# Mutating a minibinder against Corynebacterium phosphoglycerate mutase

The target was phosphoglycerate mutase from Corynebacterium. Its binding site was a patchwork of loops and helices, rich in arginine and lysine, with a few acidic and nonpolar residues among them.

Target sequence: MVHANVYLVRHGETPTTGKVLPGRAPGLHLSARGREQAKEVAAQFSDVHAVYCSPLERTRETAAPLCEKFGLEPVLCDGILEADFGSWTGASLQELSALPEWKVVQQRPSEFRFPGGESFAEMQARVVGALEEIVRRHPGETVVCFSHADPIKAALTHYAGKPLDEFQRAKAAPGSVTRVQL

Starting design, a helical minibinder of 91 residues: PLEFNLTIEEMRELAAQIRAEIEKVKAEGKPYDTEYADSLYETVYDAYDDILRYSDFTDEEMSAASLLYEAAHDLVELAFELYFKALAAQQ

Computed backbone of the complex, before any changes:
């Protein structure tokens, strides 16, 4: 079988990177560094057949230079959206890190649901399901998917055959490009 | 890559030094070394991300790490803002 060559890209830096959990809130755009990272992502590819993108502003902005380079329109994909952080949306990471629940988020994510939002298990299933569909549509093609830290880490953990409770060990820095090992 | 291993006091001191540098750079309004700012930020980001992931750090360690992270992030954002302003002015 000829598999798709799938790359996962975390959107570039924003003004709130490392400070809050922005979740799915609208209106968050790339910072100056984030815009430069978007150009750097585009420069890494010489052959791209399709682009899939979380519908949030920061992921679309990160995808735009690559899409322009290859004359592609991004396919908006809700399946690779950031986790729904529920009532934690917009909360300070410093304040959240002091909560007892933060230990569960870091040590036993399979047991955690954001209050009023998704569980990590639901988020992982959603992202993997979207990627499986994308893989099936693009045999032998190079596909770039623009998403967010938690979905990317959960997907990478899944394809490495590791349990969900290890997903926080995976790294996805802003603007990072990672090939999925299918 | 350099290992990041600072005490609470060292993190606070570095954060304050970066904050002073930011104010100096804002006052001068001239381009700042984006490679230096980016390298500093990357080092601090990696250490900060590790601290957030492990629950064996004290609240004081977390607070100091947050101050340092925020300072490094603000410096790199300022450096790139000034870099792009300088590029636009050359056209």
């Amino acid at each position: 079988m000829v598999h798709a060559n799938v790359y996962l890209v975390r959107h570039g830096e924003t003004p709130t990177t490392g400070k809050v959990l922005p979740g799915r809130a609208p209106g968050l755009h790339l910072s100056a560094r984030g815009r430069e990272q978007a150009k750097e992502v585009a420069a890494q590819f010489s052959d791209v057949h399709a682009v899939y993108c979380s519908p949030l502003e920061r992921t679309r902005e990160t995808a735009a230079p690559l899409c322009e380079k290859f004359g592609l329109e991004p396919v908006l994909c809700d399946g690779i959206l950031e986790a729904d952080f529920g009532s934690w949306t917009g909360a300070s990471l410093q304040e959240l890190s002091a909560l007892p629940e933060w230990k569960v988020v870091q040590q036993r994510p399979s047991e955690f649901r954001f209050p009023g939002g998704e569980s990590f298990a639901e988020m992982q299933a959603r992202v993997v399901g979207a990627l499986e569909e994308i893989v099936r549509r693009h045999p032998g093609e190079t596909v770039v998917c623009f998403s967010h830290a938690d979905p990317i880490k959960a997907a990478l953990t899944h394809y490495a055959g590791k349990p969900l409770d290890e997903f926080q060990r995976a790294k996805a820095a802003p603007g990072s490009v990672t090939r999925v090992q299918l | 890559p350099l290992e990041f291993n600072l005490t609470i006091e060292e993190m606070r001191e570095l954060a304050a030094q970066i904050r002073a540098e930011i104010e100096k750079v804002k006052a001068e309004g001239k381009p700042y070394d984006t490679e230096y700012a980016d390298s500093l930020y990357e080092t601090v980001y990696d250490a900060y991300d590790d601290i957030l992931r492990y629950s064996d750090f004290t609240d004081e360690e977390m607070s100091a790490a947050s101050l340092l992270y925020e300072a490094a992030h603000d410096l790199v954002e300022l450096a790139f803002e000034l870099y792009f302003k300088a590029l636009a002015a050359q056209q």

The binder met the site mainly through its second and third helices. Helix 2 reached target residues including Arg10, Glu13, Arg33 and Lys171, while helix 3 lay along the target's Glu13 to Lys19 loop and the helix beginning at Ala32.

All structures and effects here were computed rather than measured, and real binding may differ. Each variant was built on the current lead, initially the starting design, and compared with it.

## Variant 1: F84E

Phe84, near the end of binder helix 3, rested against target Ala32 and Glu36. Replacing it with glutamate was predicted to be very helpful, and this variant became the current lead.

Glu84 kept the Ala32 contact and formed a salt bridge with target Arg35, while binder Glu77 settled against target Arg33. Pairing with the arginine probably suited this charged surface better than covering it with a ring.

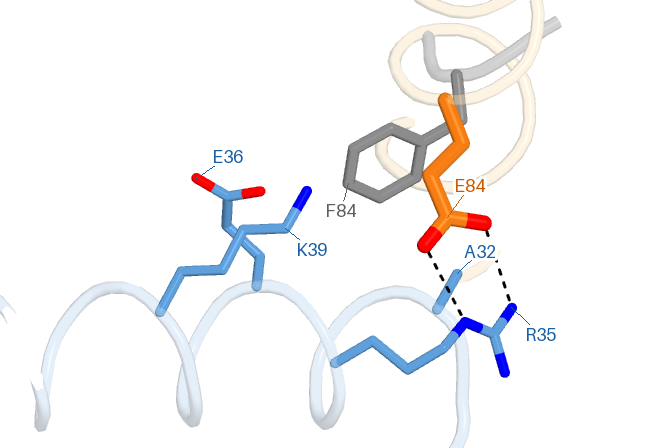
F84E beside target Ala32, Arg35, Glu36 and Lys39, with the old side chain gray, the new one orange and target residues blue. Dashes in these pictures mark polar contacts in a single prediction; only those that persist from model to model count as bonds in the text.

## Variant 2: Y54L+E84F

Tyr54, in binder helix 2, lay against target Arg169, and binder Glu84 paired with target Arg35. The mutations were predicted to be very harmful and were dropped.

Leu54 made no lasting contact, and Phe84 touched only target Ala32. Undoing F84E could plausibly explain the decline, leaving the effect of Y54L unclear.

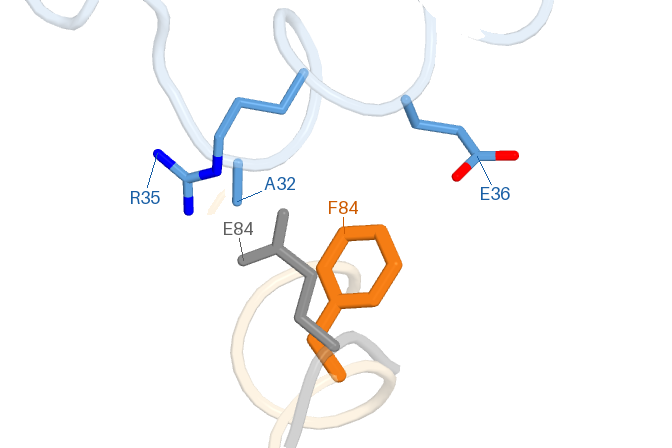
E84F with target Ala32, Arg35 and Glu36.

## Variant 3: E42K+S66F

Binder Glu42, in helix 2, had no regular partner, and Ser66, in helix 3, only grazed target Gln94. This pair was predicted to be helpful, and both mutations joined F84E in the current lead.

Phe66 lay against target Leu93, Gln94 and Ser97, probably burying surface that serine was too small to cover. Lys42 sat near target Arg33, a like charge that offered no obvious benefit. Neither mutation was tested alone, so the gain belonged to the pair.

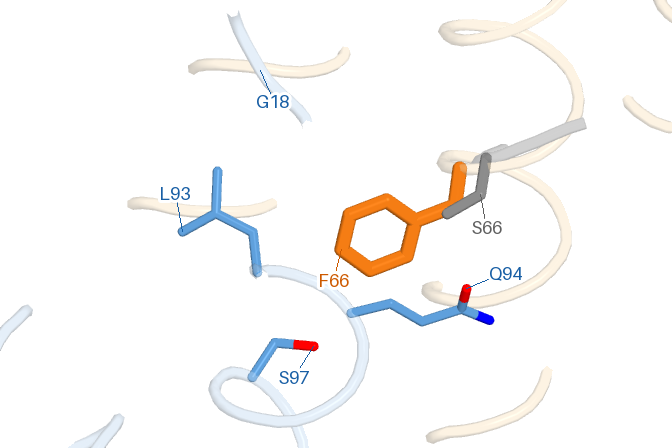
S66F with target Gly18, Leu93, Gln94 and Ser97.

## Variant 4: Y48T+F80E

Tyr48, in binder helix 2, leaned on target Gly18 and hydrogen-bonded to its backbone. Phe80, in helix 3, covered target Ala32, Arg33 and Glu36. Changing both was predicted to be severely harmful, and the lead was kept.

The binder could not be placed reliably on the target, so no new contacts could be read. Losing two aromatic supports at once may have unseated it.

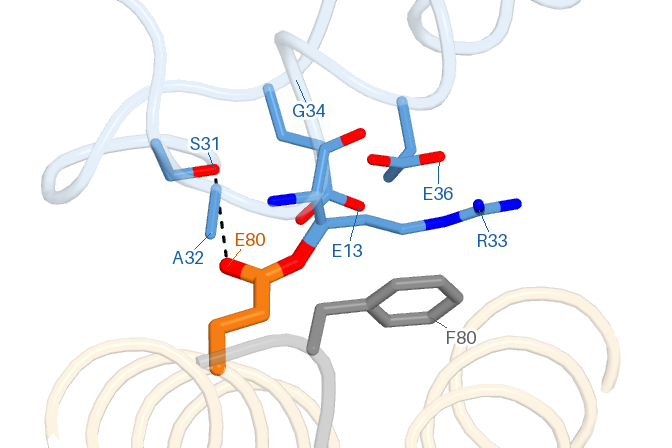
F80E with target residues including Ala32, Arg33 and Glu36.

## Variant 5: I51L

Ile51, in binder helix 2, had no consistent contact with the target. Leucine was predicted to be harmless but no improvement, and was not adopted.

Leu51 also stayed clear of the target, although binder Phe66 picked up a contact with target Lys19. Exchanging similar nonpolar residues away from the contact surface presumably mattered little.

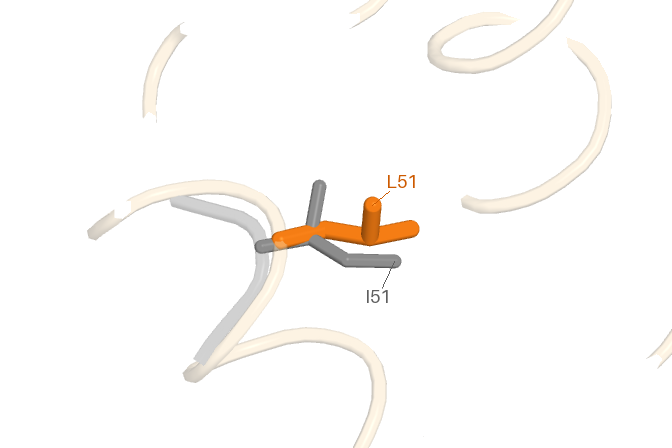
I51L, with no target residue near enough to be drawn.

## Variant 6: Y41A+D46Q

In binder helix 2, Tyr41 pressed against target Glu13 and hydrogen-bonded to it, while Asp46 brushed target Lys171. The combination, predicted to be very harmful, was discarded.

Ala41 only skimmed target Arg33, and Gln46 had no stable partner. Binder Asp49 gained a salt bridge to target Lys171, but binder Tyr45 lost target Ala173. Removal of the tyrosine's grip on Glu13 seemed the likelier cost, though it was not isolated.

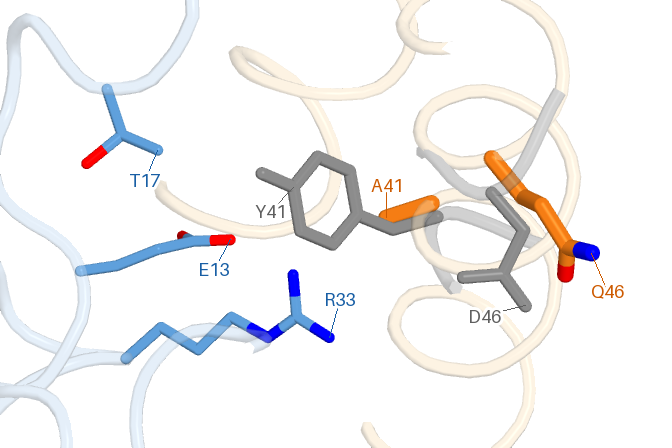
Y41A+D46Q with target Glu13, Thr17 and Arg33.

## Variant 7: Y41F+H73L

Binder Tyr41 and His73, the latter in helix 3, both hydrogen-bonded to target Glu13. His73 also bonded to target Lys19 and rested on Pro15. These mutations were predicted to be harmful, so the lead stood.

Phe41 still lay against Glu13 but had no hydroxyl to offer, and Leu73 made only glancing contacts. Binder Glu77 also lost its bonds to the backbone of target Ala32 and Arg33. This suggested that the loop around Glu13 needed polar partners as well as bulk.

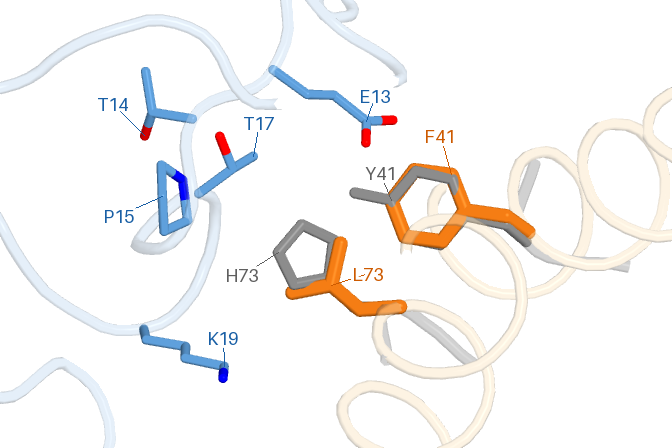
Y41F+H73L with target Glu13, Thr14, Pro15, Thr17 and Lys19.

## Variant 8: Y41R+Y48I

Binder Tyr41 and Tyr48 held the same target loop, at Glu13 and Gly18 respectively. Their replacement was predicted to be strongly harmful and was not kept.

Arg41 formed a salt bridge with Glu13 but came near the like charge of target Arg33. Ile48 made no dependable contact, and binder Tyr45 lost its hydrogen bond to target Arg10. The new charge pair apparently could not replace what the tyrosines had supplied.

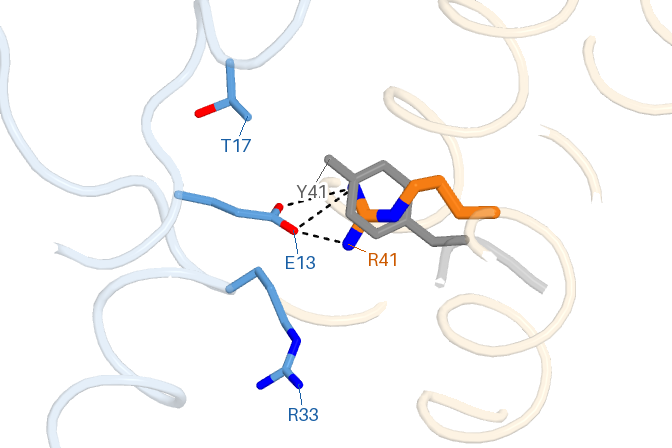
Y41R with target Glu13, Thr17 and Arg33.

## Variant 9: D38N+F80Y

Asp38, in binder helix 2, formed a salt bridge with target Arg33, and binder Phe80 covered target Ala32, Arg33 and Glu36. The two substitutions were predicted to be harmless, without displacing the lead.

Asn38 hydrogen-bonded to Arg33, and Tyr80 covered the same patch as before. The backbone of binder Ile51 and Leu52 also gained bonds to target Gln106. Each replacement probably preserved enough of the original interaction.

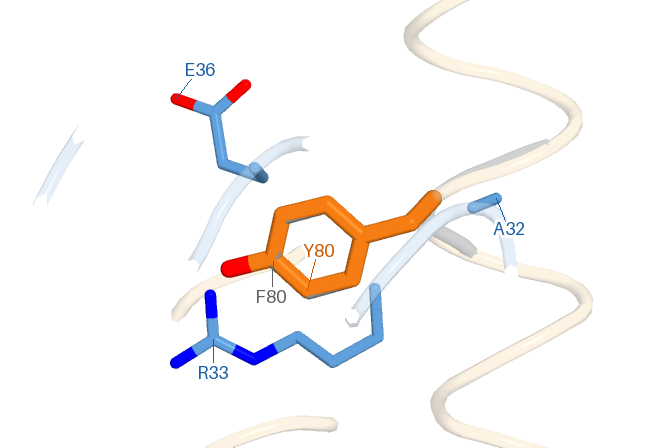
F80Y with target Ala32, Arg33 and Glu36.

## Variant 10: R53E+E84G

Arg53, in binder helix 2, bonded to the backbone of target Gln168 but sat near the positive Lys153 and Lys171. Binder Glu84 paired with target Arg35. Together the mutations were predicted to be harmful, and neither was retained.

Glu53 and binder Asp49 both formed salt bridges with Lys171, while Gly84 lost touch with the target. The new pairs apparently did not offset the contacts given up at Arg35 and Gln168, and glycine may also have loosened the helix.

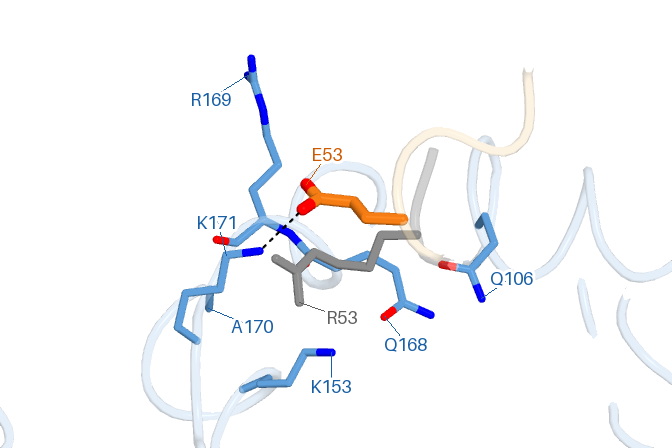
R53E with target residues including Lys153, Gln168 and Lys171.

## Variant 11: Y45F+E70R

Tyr45, in binder helix 2, hydrogen-bonded to target Arg10 and lay on Ala173 and Pro174. Glu70, in helix 3, just reached target Lys19. This variant was predicted to be harmful and was set aside.

Phe45 had only a faint contact with target Thr17, and Arg70 put a positive charge beside Lys19. The lost tyrosine contacts, the repulsion or both could have been responsible.

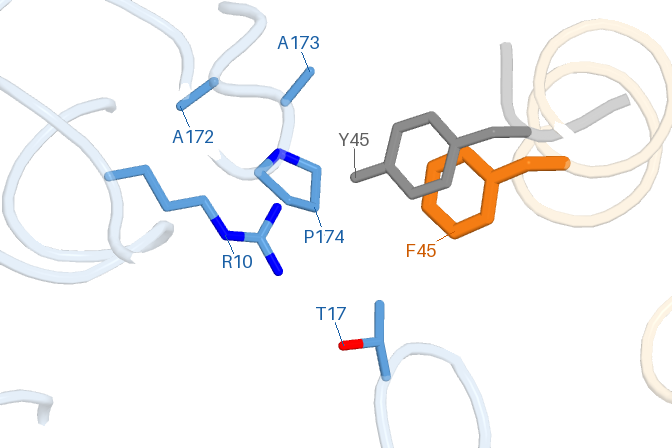
Y45F with target Arg10, Thr17, Ala172, Ala173 and Pro174.

## Variant 12: V76E+E84N

In binder helix 3, Val76 lightly touched target Arg33, and Glu84 held its salt bridge to target Arg35. The predicted effect was very harmful, leaving the lead in place.

Glu76 paired with Arg33 but approached the negative target Glu13, which lost its hydrogen bonds to binder Tyr41 and His73. Asn84 made only marginal contacts. Disruption around Glu13 probably compounded the loss of the Arg35 bridge.

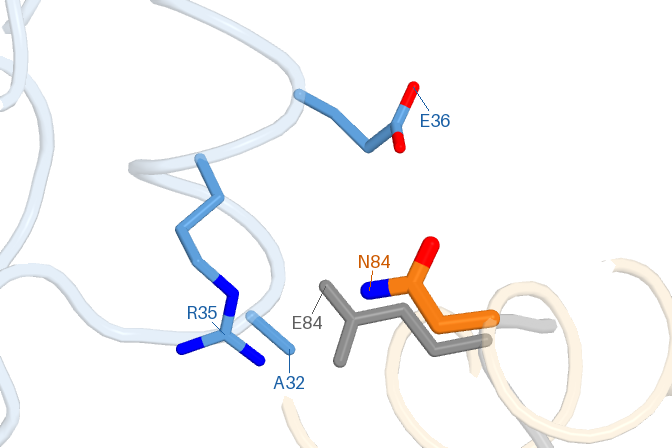
E84N with target Ala32, Arg35 and Glu36.

## Variant 13: R53Q+S55H

Binder Arg53 contacted target Gln168, and Ser55, in the following loop, skimmed target Trp102, Lys103, Gln106 and Gln107. Mutating both was predicted to be harmless, with no gain to carry forward.

Gln53 preserved the Gln168 contacts, His55 grazed Lys103, and binder Asp49 gained a salt bridge to target Lys171. A positive charge at binder position 53 appeared dispensable.

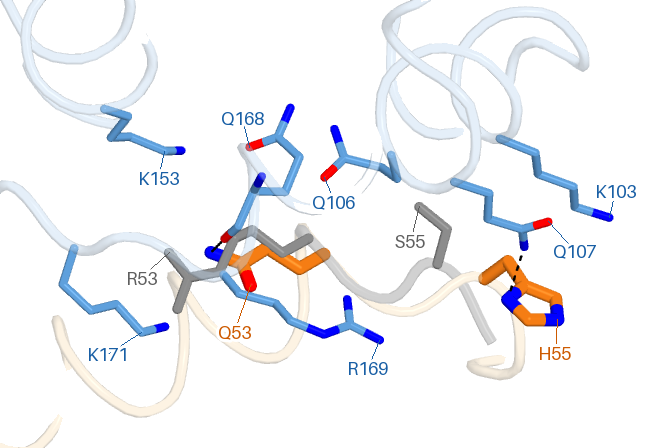
R53Q+S55H with target residues including Lys103, Gln168 and Lys171.

## Variant 14: Y45W+E84L

Binder Tyr45 bonded to target Arg10 while resting on Ala173 and Pro174, and binder Glu84 paired with target Arg35. The substitutions were predicted to be harmful and were dropped.

Trp45 still covered Ala173 and Pro174, and Leu84 lay against target Ala32 and Glu36, but both links to the arginines were gone. Nonpolar contact seemed a poor substitute for them.

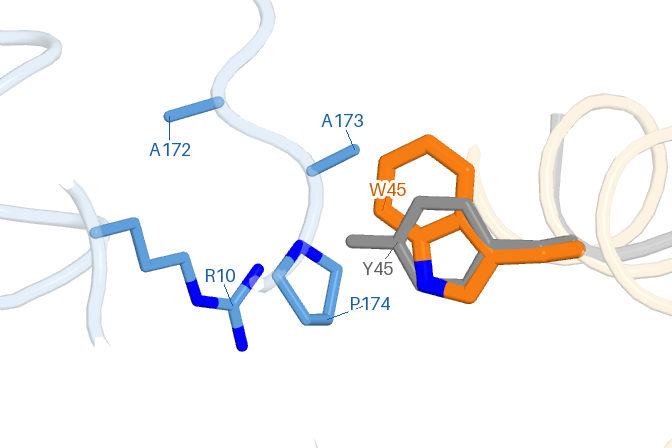
Y45W with target Arg10, Ala172, Ala173 and Pro174.

## Variant 15: R53S+F66H

Binder Arg53 bonded to target Gln168, and binder Phe66 covered target Leu93, Gln94 and Ser97. The pair was predicted to be essentially neutral, and the lead was unchanged.

Ser53 kept only slight contacts, while His66 leaned on Gln94 and hydrogen-bonded to Ser97. Binder Asp49 again paired with target Lys171. A polar ring could apparently serve at position 66, although offsetting effects remained possible.

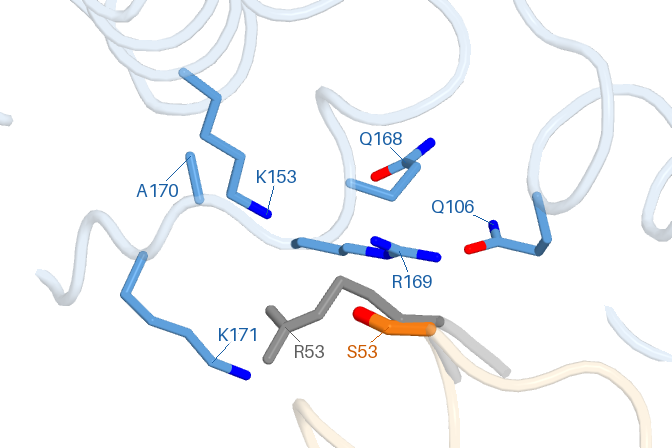
R53S with target residues including Gln106, Gln168 and Lys171.

## Variant 16: E70D

Binder Glu70 made only a passing contact with target Lys19. Shortening it to aspartate was predicted to be harmless, and the lead kept its glutamate.

Asp70 formed a salt bridge with Lys19. The contacts did not explain why this brought no gain, though that lysine already had a partner in binder Asp74.

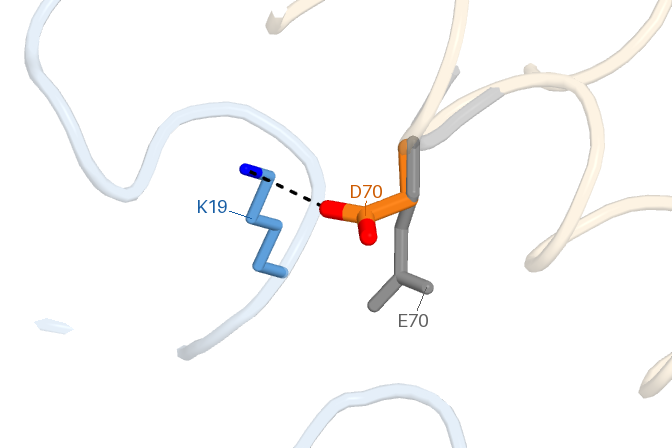
E70D with target Lys19.

## Variant 17: K42D+E70Q

Binder Lys42 sat near target Arg33, and binder Glu70 brushed target Lys19. This combination was predicted to be highly harmful and was discarded.

Asp42 had no regular partner, and Gln70 lay against Lys19. Binder Arg53 and Glu77 lost their close packing with target Gln168 and Arg33 respectively. These modest shifts did not readily explain so large a decline. An acid at position 42 may have been unfavorable, consistent with the gain when Glu42 was replaced in variant 3.

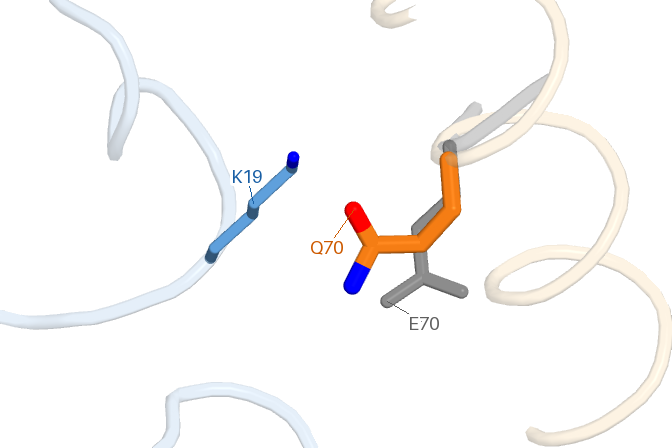
E70Q with target Lys19.

## Variant 18: K42Y+E81D

Binder Lys42 neighbored target Arg33, and Glu81, in helix 3, rested on target Ala32. The changes were predicted to be harmless but offered no advantage, so they were not adopted.

Tyr42 hydrogen-bonded to target Glu13 and Gln37, while the shorter Asp81 scarcely reached Ala32. A gain and a loss may have cancelled, or neither mattered much.

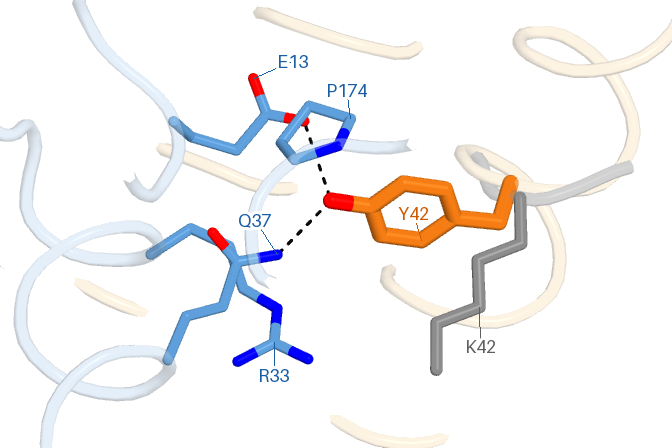
K42Y with target Glu13, Arg33, Gln37 and Pro174.

## The best design and what the target favored

The best design carried E42K+S66F+F84E, a combination predicted to be very helpful relative to the start.

Final sequence: PLEFNLTIEEMRELAAQIRAEIEKVKAEGKPYDTEYADSLYKTVYDAYDDILRYSDFTDEEMSAAFLLYEAAHDLVELAFELYEKALAAQQ

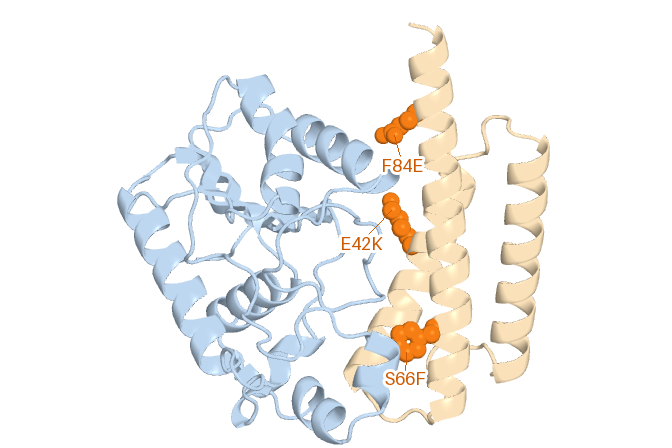
The whole final complex, with the target pale blue, the binder pale orange and side chains that differ from the start as orange spheres.

The predictions most clearly favored glutamate at binder position 84, opposite target Arg35. It helped on its own, and every variant that replaced it fared worse. They also favored side chains that combined packing with hydrogen bonding: binder Tyr41 and His73 at target Glu13, binder Tyr45 at target Arg10, and binder Tyr48 at target Gly18. The evidence for these came from paired mutations, so their individual contributions remained uncertain.

Rings appeared to suit binder position 80 (phenylalanine or tyrosine), over target Ala32, Arg33 and Glu36, and position 66 (phenylalanine or histidine), near target Gln94. Binder Asp50, Tyr69, Asp74 and Glu77 supplied further polar contacts but were never varied. Positions 38, 51, 53, 55 and 81 tolerated some change, position 42 accepted lysine or tyrosine, and position 70 accepted either acid.

The predictions disfavored variants that stripped the interface tyrosines of their rings or hydroxyls, traded polar partners for purely nonpolar ones, put an acid at binder position 42 or 76, or removed the acid at 70. They favored keeping the established contacts with target Arg10, Glu13 and Arg35 over exchanging them for new salt bridges.